# Nanobody design against a Salmonella enterica leucine-rich repeat domain-containing protein

Target sequence: MFDLIKHLNENDIEHTVSDLGNITVTGNLDLRHVSGVDALPDNLTVVGALNLSYTSITNLPDNLTFSSLDLRDTSITNLPDNLTVGEVVFLSRSSTITIPDNFSGTTVFLDA

Starting nanobody, numbered sequentially along the chain: QVQLQESGGGSVQAGGSLRLSCVASGSTSRIKQMDWYRQAPGKQRELVAGITRRGRTLYGDFVKGRFTISRDNAKNTVYLQMDSLKPEDTAVYYCAAVVTEEGRPLRPYWGHGTQVTVSS

Here is the predicted structure of the unmutated complex.
């Protein structure tokens, strides 16, 4: 399983960890092309942009919070209904991803 | 910084036509694609049509051949020709541009929107 805390520390990415172990990244988190990103911890907050494009992730964690999320070229098939979305999710134009009826953000489709 | 200005909205009877325009200004060289989205009250904003810099187009399933997106690169303008309009096409139509910037996340820019109202 991907060790997000180790990644954050090794790359000097500003974050906090709550008493319950929930991680908040105070700015952007760019995981594009990072090997081994197969999962993220539940209750993760990224205040800015979360880039997961070109990762091996197949499922988003529960209660994920972000301003923007880039999911291009992932194996994600569904957006969970418990996301907190500040603005937008970027998807590949070829995406067949299922968007929940209660989705509060905007999906934007892009070429690769 | 990119600014988008929509025009061409208005009221029309069912079966009618409208042509929307969106002019981009500012740092337009970094625009990856331009799209039209729409949002009716109480509904999610949904893709209507998009066009890339190379001219590749994409349409929302509900369009069913009734709308055509095109662009004029010399004017940094995209157009949406809307034919055979139905009352369910009533919405605010937004122009969007997706911009790439070195060292920064992808960012969408949105116009103010233009109202399209189709009466039965």
């Amino acid at each position: 399983m991907f060790d997000l805390i180790k990644h954050l520390n090794e790359n000097d990415i500003e974050h906090t960890v709550s008493d319950l172990g929930n991680i908040t990244v105070t700015g952007n988190l760019d995981l594009r092309h990072v090997s081994g990103v197969d999962a993220l911890p539940d209750n993760l907050t990224v205040v800015g942009a979360l880039n997961l494009s070109y990762t091996s992730i197949t499922n988003l964690p529960d209660n994920l919070t972000f301003s923007s999320l880039d999911l291009r070229d992932t194996s994600i098939t569904n957006l969970p209904d418990n996301l907190t979305v500040g603005e937008v999710v970027f998807l590949s134009r070829s995406s067949t991803i299922t968007i929940p009826d209660n989705f509060s953000g905007t999906t934007v489709f892009l070429d690769a | 910084q990119v600014q988008l200005q929509e025009s061409g909205g208005g009221s029309v009877q069912a079966g009618g036509s409208l042509r929307l325009s969106c002019v981009a200004s500012g740092s337009t060289s970094r625009i990856k694609q331009m799209d039209w989205y729409r949002q009716a009250p109480g509904k999610q904003r949904e893709l209507v049509a998009g066009i890339t810099r190379r001219g590749r187009t994409l349409y929302g399933d509900f369009v069913k051949g009734r709308f055509t997106i095109s662009r004029d690169n010399a004017k940094n303008t995209v157009y949406l020709q809307m034919d055979s309009l139905k009352p369910e096409d009533t919405a605010v139509y937004y122009c969007a541009a997706v911009v790439t910037e070195e060292g920064r996340p992808l960012r969408p820019y949105w116009g103010h929107g233009t109202q399209v109202t189709v009466s039965s």

Every structure and binding outcome here came from computation rather than experiment.

## 1. P105T + P108M

In the binder's CDR3, Pro105 rested on target Ala49, and Pro108 on target Val88 and Phe90. The predicted interface was far worse than that of the baseline, the starting design. No reliable pose emerged, and the effects of the two changes could not be separated.

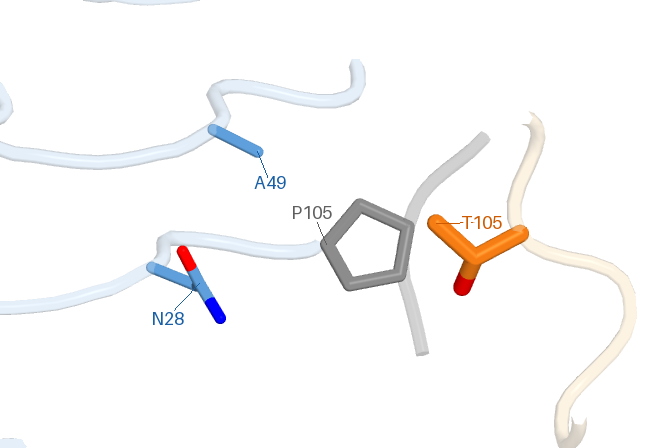
P105T overlaid on the baseline pose, with the old side chain gray, the new one orange, and target Asn28 and Ala49 blue. Here and below, any dashes link polar atoms that lie close in one sampled model; only those that persist from model to model count as bonds in the text.

## 2. Q33L

Gln33 in CDR1 hydrogen-bonded to the backbone of target Phe109 and lay against Leu110. Applied to this binder, Q33L was predicted to be highly detrimental. The complex could not be modelled with confidence, possibly because a leucine side chain cannot make that hydrogen bond.

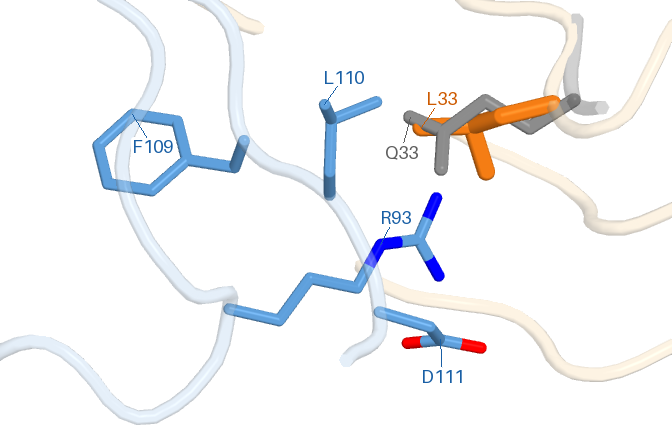
Q33L overlaid on the baseline pose, beside target Phe109 and Leu110.

## 3. R54I + E101G

Neither Arg54 in CDR2 nor Glu101 in CDR3 touched the target consistently. The pair was likely a wash and was not kept. The new residues made no lasting contacts either, which probably explains the tolerance, although binder Gln44 lost a hydrogen bond to the backbone of target Asp101.

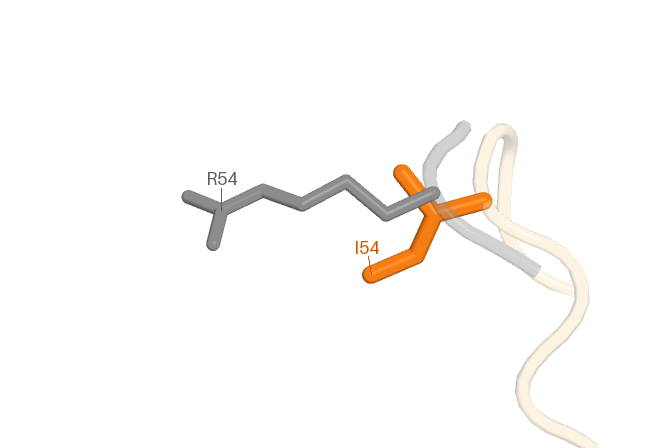
R54I, with no target residue near enough to draw.

## 4. P108K

Binder Pro108 sat on Val88 and Phe90, hydrophobic residues of a target strand. As far as predicted binding went, P108K was very harmful. No dependable pose was found; a charged side chain may be costly to bury on this patch.

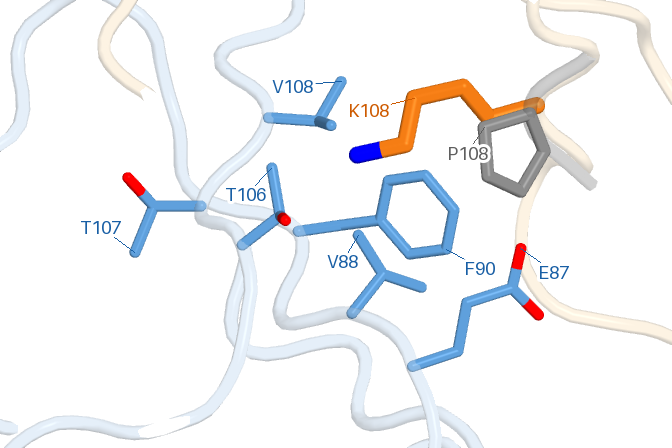
P108K overlaid on the baseline pose, near target Glu87, Val88 and Phe90.

## 5. K32L

Lys32 in CDR1 lay close to another positive charge, target Arg72. K32L made predicted binding stronger and entered the baseline. Leu32 formed no persistent contact, so the gain probably came from relieving charge repulsion.

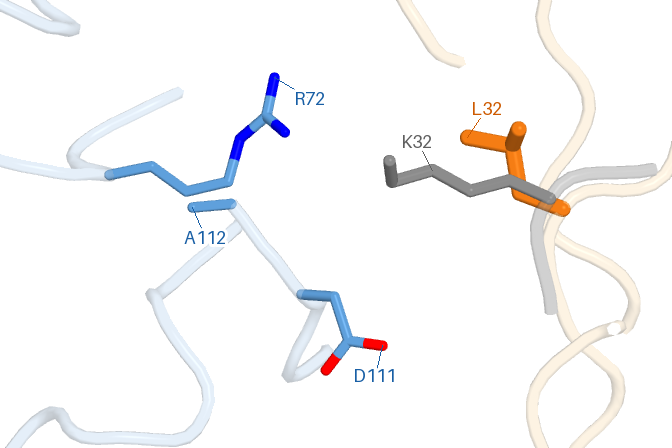
K32L with target Arg72, Asp111 and Ala112.

## 6. Q33W

Binder Gln33 still bonded to the target's Phe109 backbone and touched Leu110. The Q33W variant was predicted to engage the target far less strongly than the baseline did, and it had no trustworthy pose. As with leucine, losing glutamine's amide was a plausible cause, perhaps compounded by tryptophan's bulk.

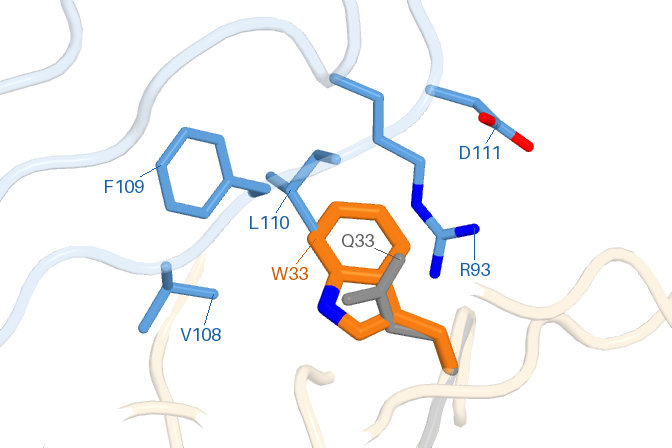
Q33W overlaid on the baseline pose, near target Arg93, Phe109 and Leu110.

## 7. V98D + L106I

In CDR3, Val98 contacted target Leu110, and Leu106 contacted target Phe90. The pair was likely a major setback, leaving the binder's placement uncertain. Aspartate may suit a hydrophobic contact poorly, but isoleucine's different branching could also have mattered.

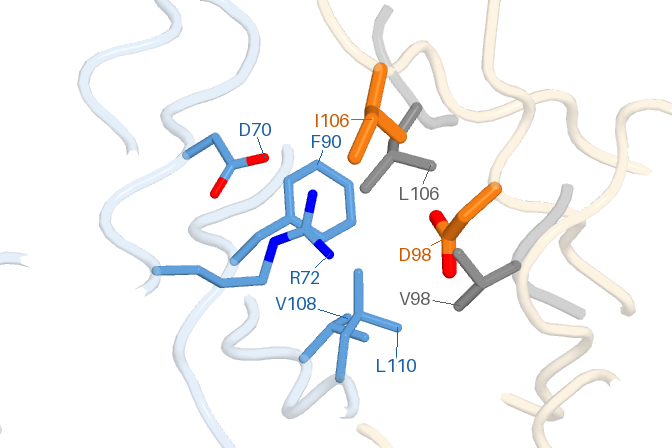
V98D + L106I with target Phe90, Val108 and Leu110.

## 8. L58I

Leu58 in CDR2 leaned against target Arg93 and Phe109. The computed interface for L58I was worse than the baseline's. Ile58 kept the Arg93 contact but lost Phe109, suggesting that leucine's shape mattered for reaching that residue.

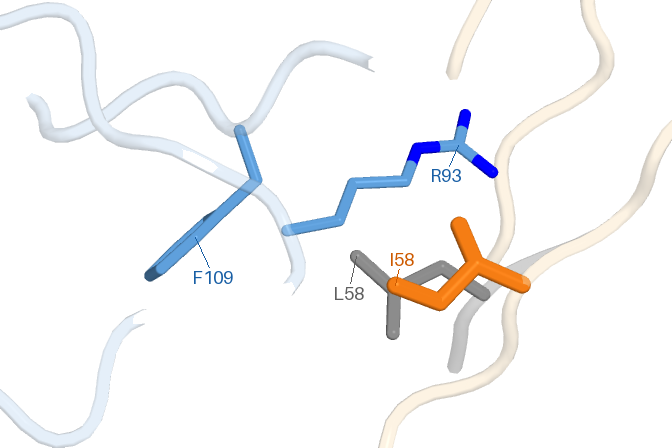
L58I with target Arg93 and Phe109.

## 9. T52I + P108K

Thr52 in CDR2 grazed target Arg93 and Asp111, while binder Pro108 now lay against target Glu87 and Val88. Together, the changes were predicted to be highly detrimental, and no clear pose resulted. P108K had done similar harm alone and could have sufficed, leaving the effect of T52I unknown.

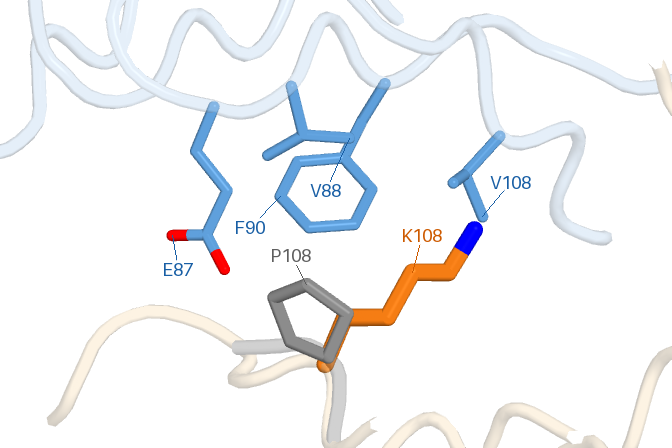
P108K overlaid on the baseline pose, beside target Glu87, Val88, Phe90 and Val108.

## 10. P108G

The ring of binder Pro108 touched target Glu87 and Val88. P108G was likely a large step backward. The pose was unreliable, perhaps because glycine left no side chain to cover the target strand.

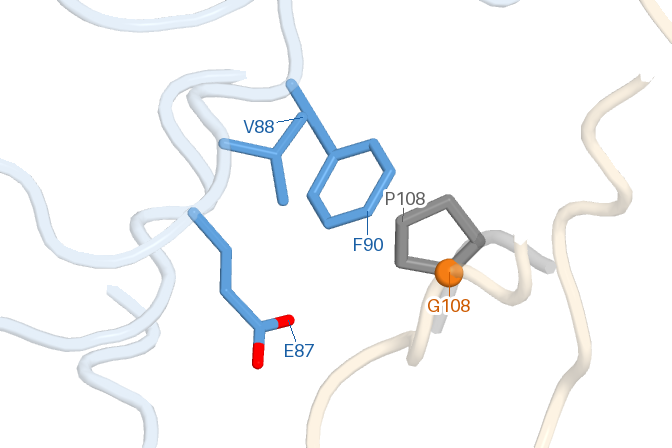
P108G with target Glu87, Val88 and Phe90.

## 11. R54I + R107D

Binder Arg54 had no consistent partner, and Arg107 in CDR3 only brushed target Phe90. For modelled binding, the pair was very damaging and gave no credible pose. R54I had been tolerated in variant 3, so suspicion fell on placing aspartate near target Glu87, though R107D was never tried alone.

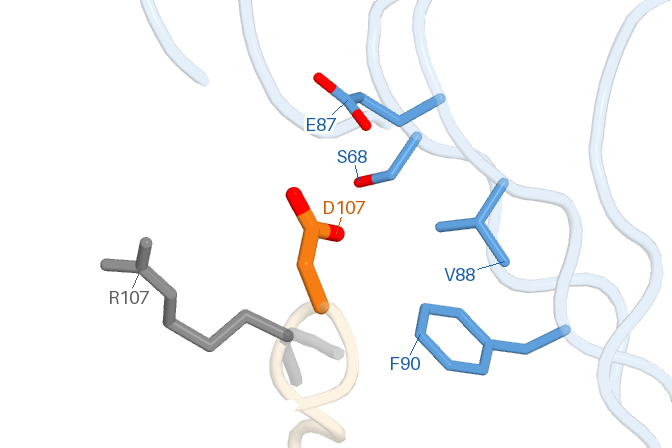
R107D with target Ser68, Glu87, Val88 and Phe90.

## 12. Q33W + P105H

Binder Gln33 held the target's Phe109 backbone and touched Leu110, while binder Pro105 met target Ala49. The changes made predicted binding much weaker, with no convincing pose. Q33W alone had been similarly damaging, so little could be learned about histidine.

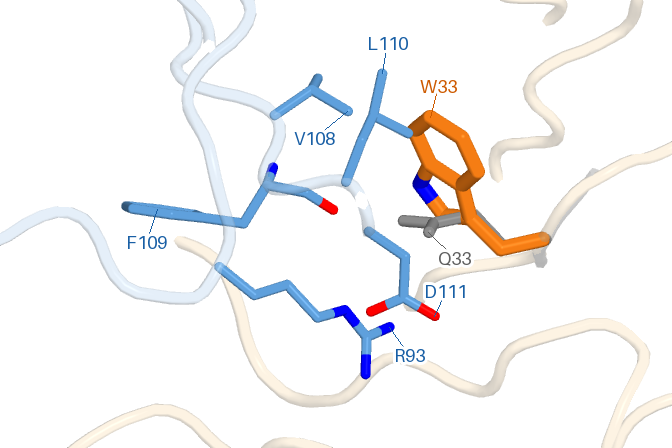
Q33W overlaid on the baseline pose, beside target Phe109, Leu110 and Asp111.

## 13. L58N + P105G

Binder Leu58 contacted target Arg93 and Phe109, and binder Pro105 contacted target Ala49. This variant was predicted to engage the target less strongly than the baseline did.

Asn58 touched and hydrogen-bonded to Arg93 but lost Phe109, and Gly105 lost Ala49. Binder Tyr37 gave up its contact with target Thr106 and gained a hydrogen bond to the Phe109 backbone. Binder Arg107 formed a salt bridge with target Glu87, and binder Trp110 reached target Val108. The lost packing apparently outweighed these gains, though neither change was isolated.

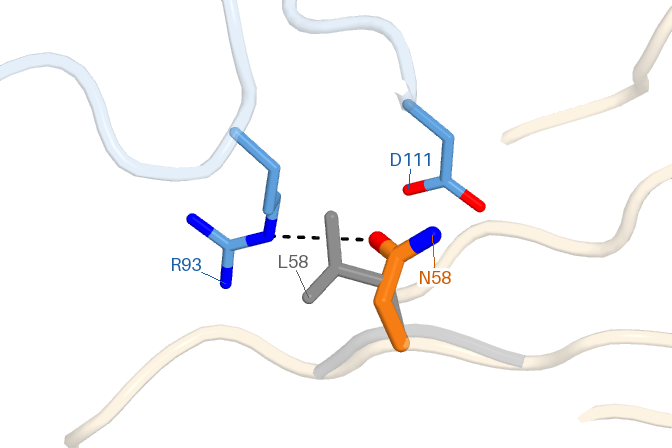
L58N with target Arg93 and Asp111, the old binder overlaid on the new pose.

## 14. P105R

Binder Pro105 rested on the target's small Ala49 side chain. The modelled interface for P105R was poorer than the baseline's. Arg105 kept that contact and added target Asn28, but binder Arg104 now pressed against target Arg32. Repulsion between those two arginines may have outweighed the added contact.

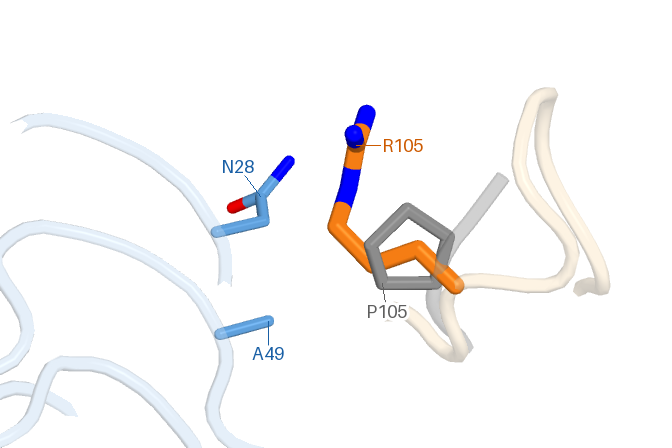
P105R with target Asn28 and Ala49.

## 15. T52S + R56G

In CDR2, Thr52 lightly touched target Arg93 and Asp111. Binder Arg56 formed a salt bridge with Asp111 and a backbone hydrogen bond to Arg93, whose positive charge lay near its own. The pair was predicted to be beneficial and joined the baseline.

Ser52 touched and hydrogen-bonded to Asp111. Gly56 kept the backbone bond while shedding both the salt bridge and the like-charge contact, and binder Gln33 gained a hydrogen bond to Arg93. Smaller residues probably fitted these charged target loop residues better, but neither change could be credited alone.

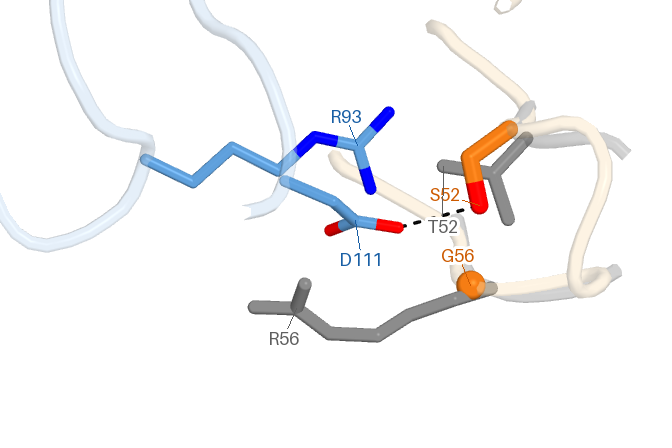
T52S + R56G with target Arg93 and Asp111.

## 16. L32K

Binder Leu32, which had no stable target contact, was returned to lysine. L32K was likely a severe setback, and the pose became uncertain. Renewed repulsion from target Arg72 would fit variant 5, but no contacts were available to confirm it or explain the size of the loss.

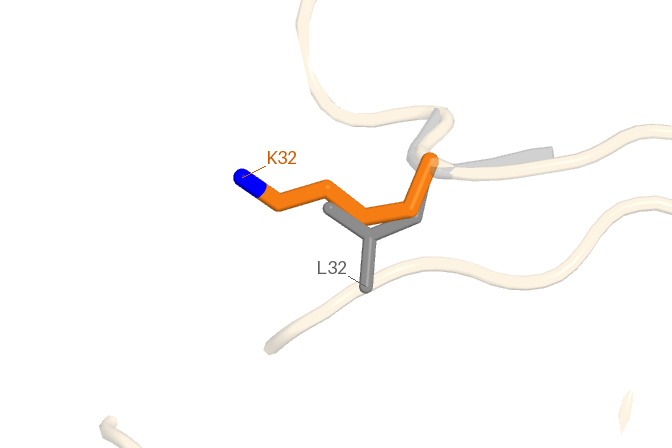
L32K overlaid on the baseline pose, with no target residue near enough to draw.

## 17. P108L

Binder Pro108 still lay against target Glu87 and Val88. As far as predicted binding went, P108L was highly beneficial, and it was kept. Leu108 left Glu87, retained Val88 and reached target Thr106 and Val108. It probably spanned these strands with a nonpolar surface that glycine lacked, and without lysine's charge. Methionine, also hydrophobic, had been tried only alongside P105T, so its own suitability remained open.

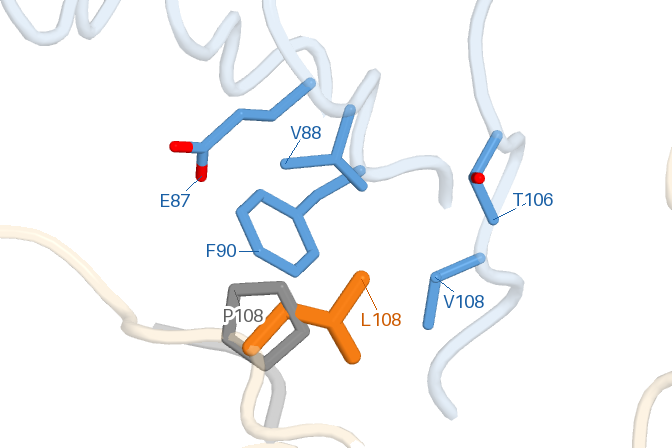
P108L with target Glu87, Val88, Thr106 and Val108.

## What the target wants from a binder

The best design carried K32L + T52S + R56G + P108L. It was predicted to bind far better than the starting nanobody, with a confidently modelled interface.

Final sequence: QVQLQESGGGSVQAGGSLRLSCVASGSTSRILQMDWYRQAPGKQRELVAGISRRGGTLYGDFVKGRFTISRDNAKNTVYLQMDSLKPEDTAVYYCAAVVTEEGRPLRLYWGHGTQVTVSS

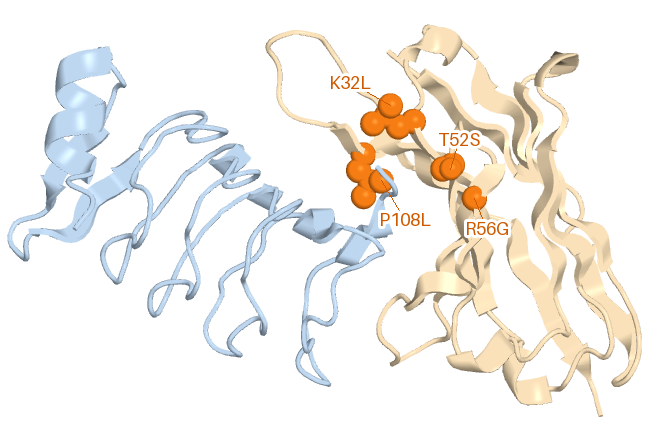
The final complex, with the target pale blue, the binder pale orange and side chains that differ from the start as orange spheres.

The predictions favored hydrophobic CDR3 side chains on the target's strands: Leu108 on Val88, Thr106 and Val108, Val98 on Phe90 and Leu110, Leu106 on Phe90, and Pro105 on Ala49. In CDR2, they preferred leucine at 58 against target Phe109.

Binder Gln33 supplied hydrogen bonds to target Arg93 and the Phe109 backbone. In the framework, which was never varied, Tyr37 and Gln44 bonded to the target backbone at Thr107 and Phe103, and Trp110 covered target Thr106. Near target Arg93 and Asp111, the predictions favored the small binder pair Ser52 and Gly56.

On the binder, they argued against lysine at 32, lysine or glycine at 108, arginine at 105, hydrophobic replacements for Gln33, and changes at 58 that gave up target Phe109.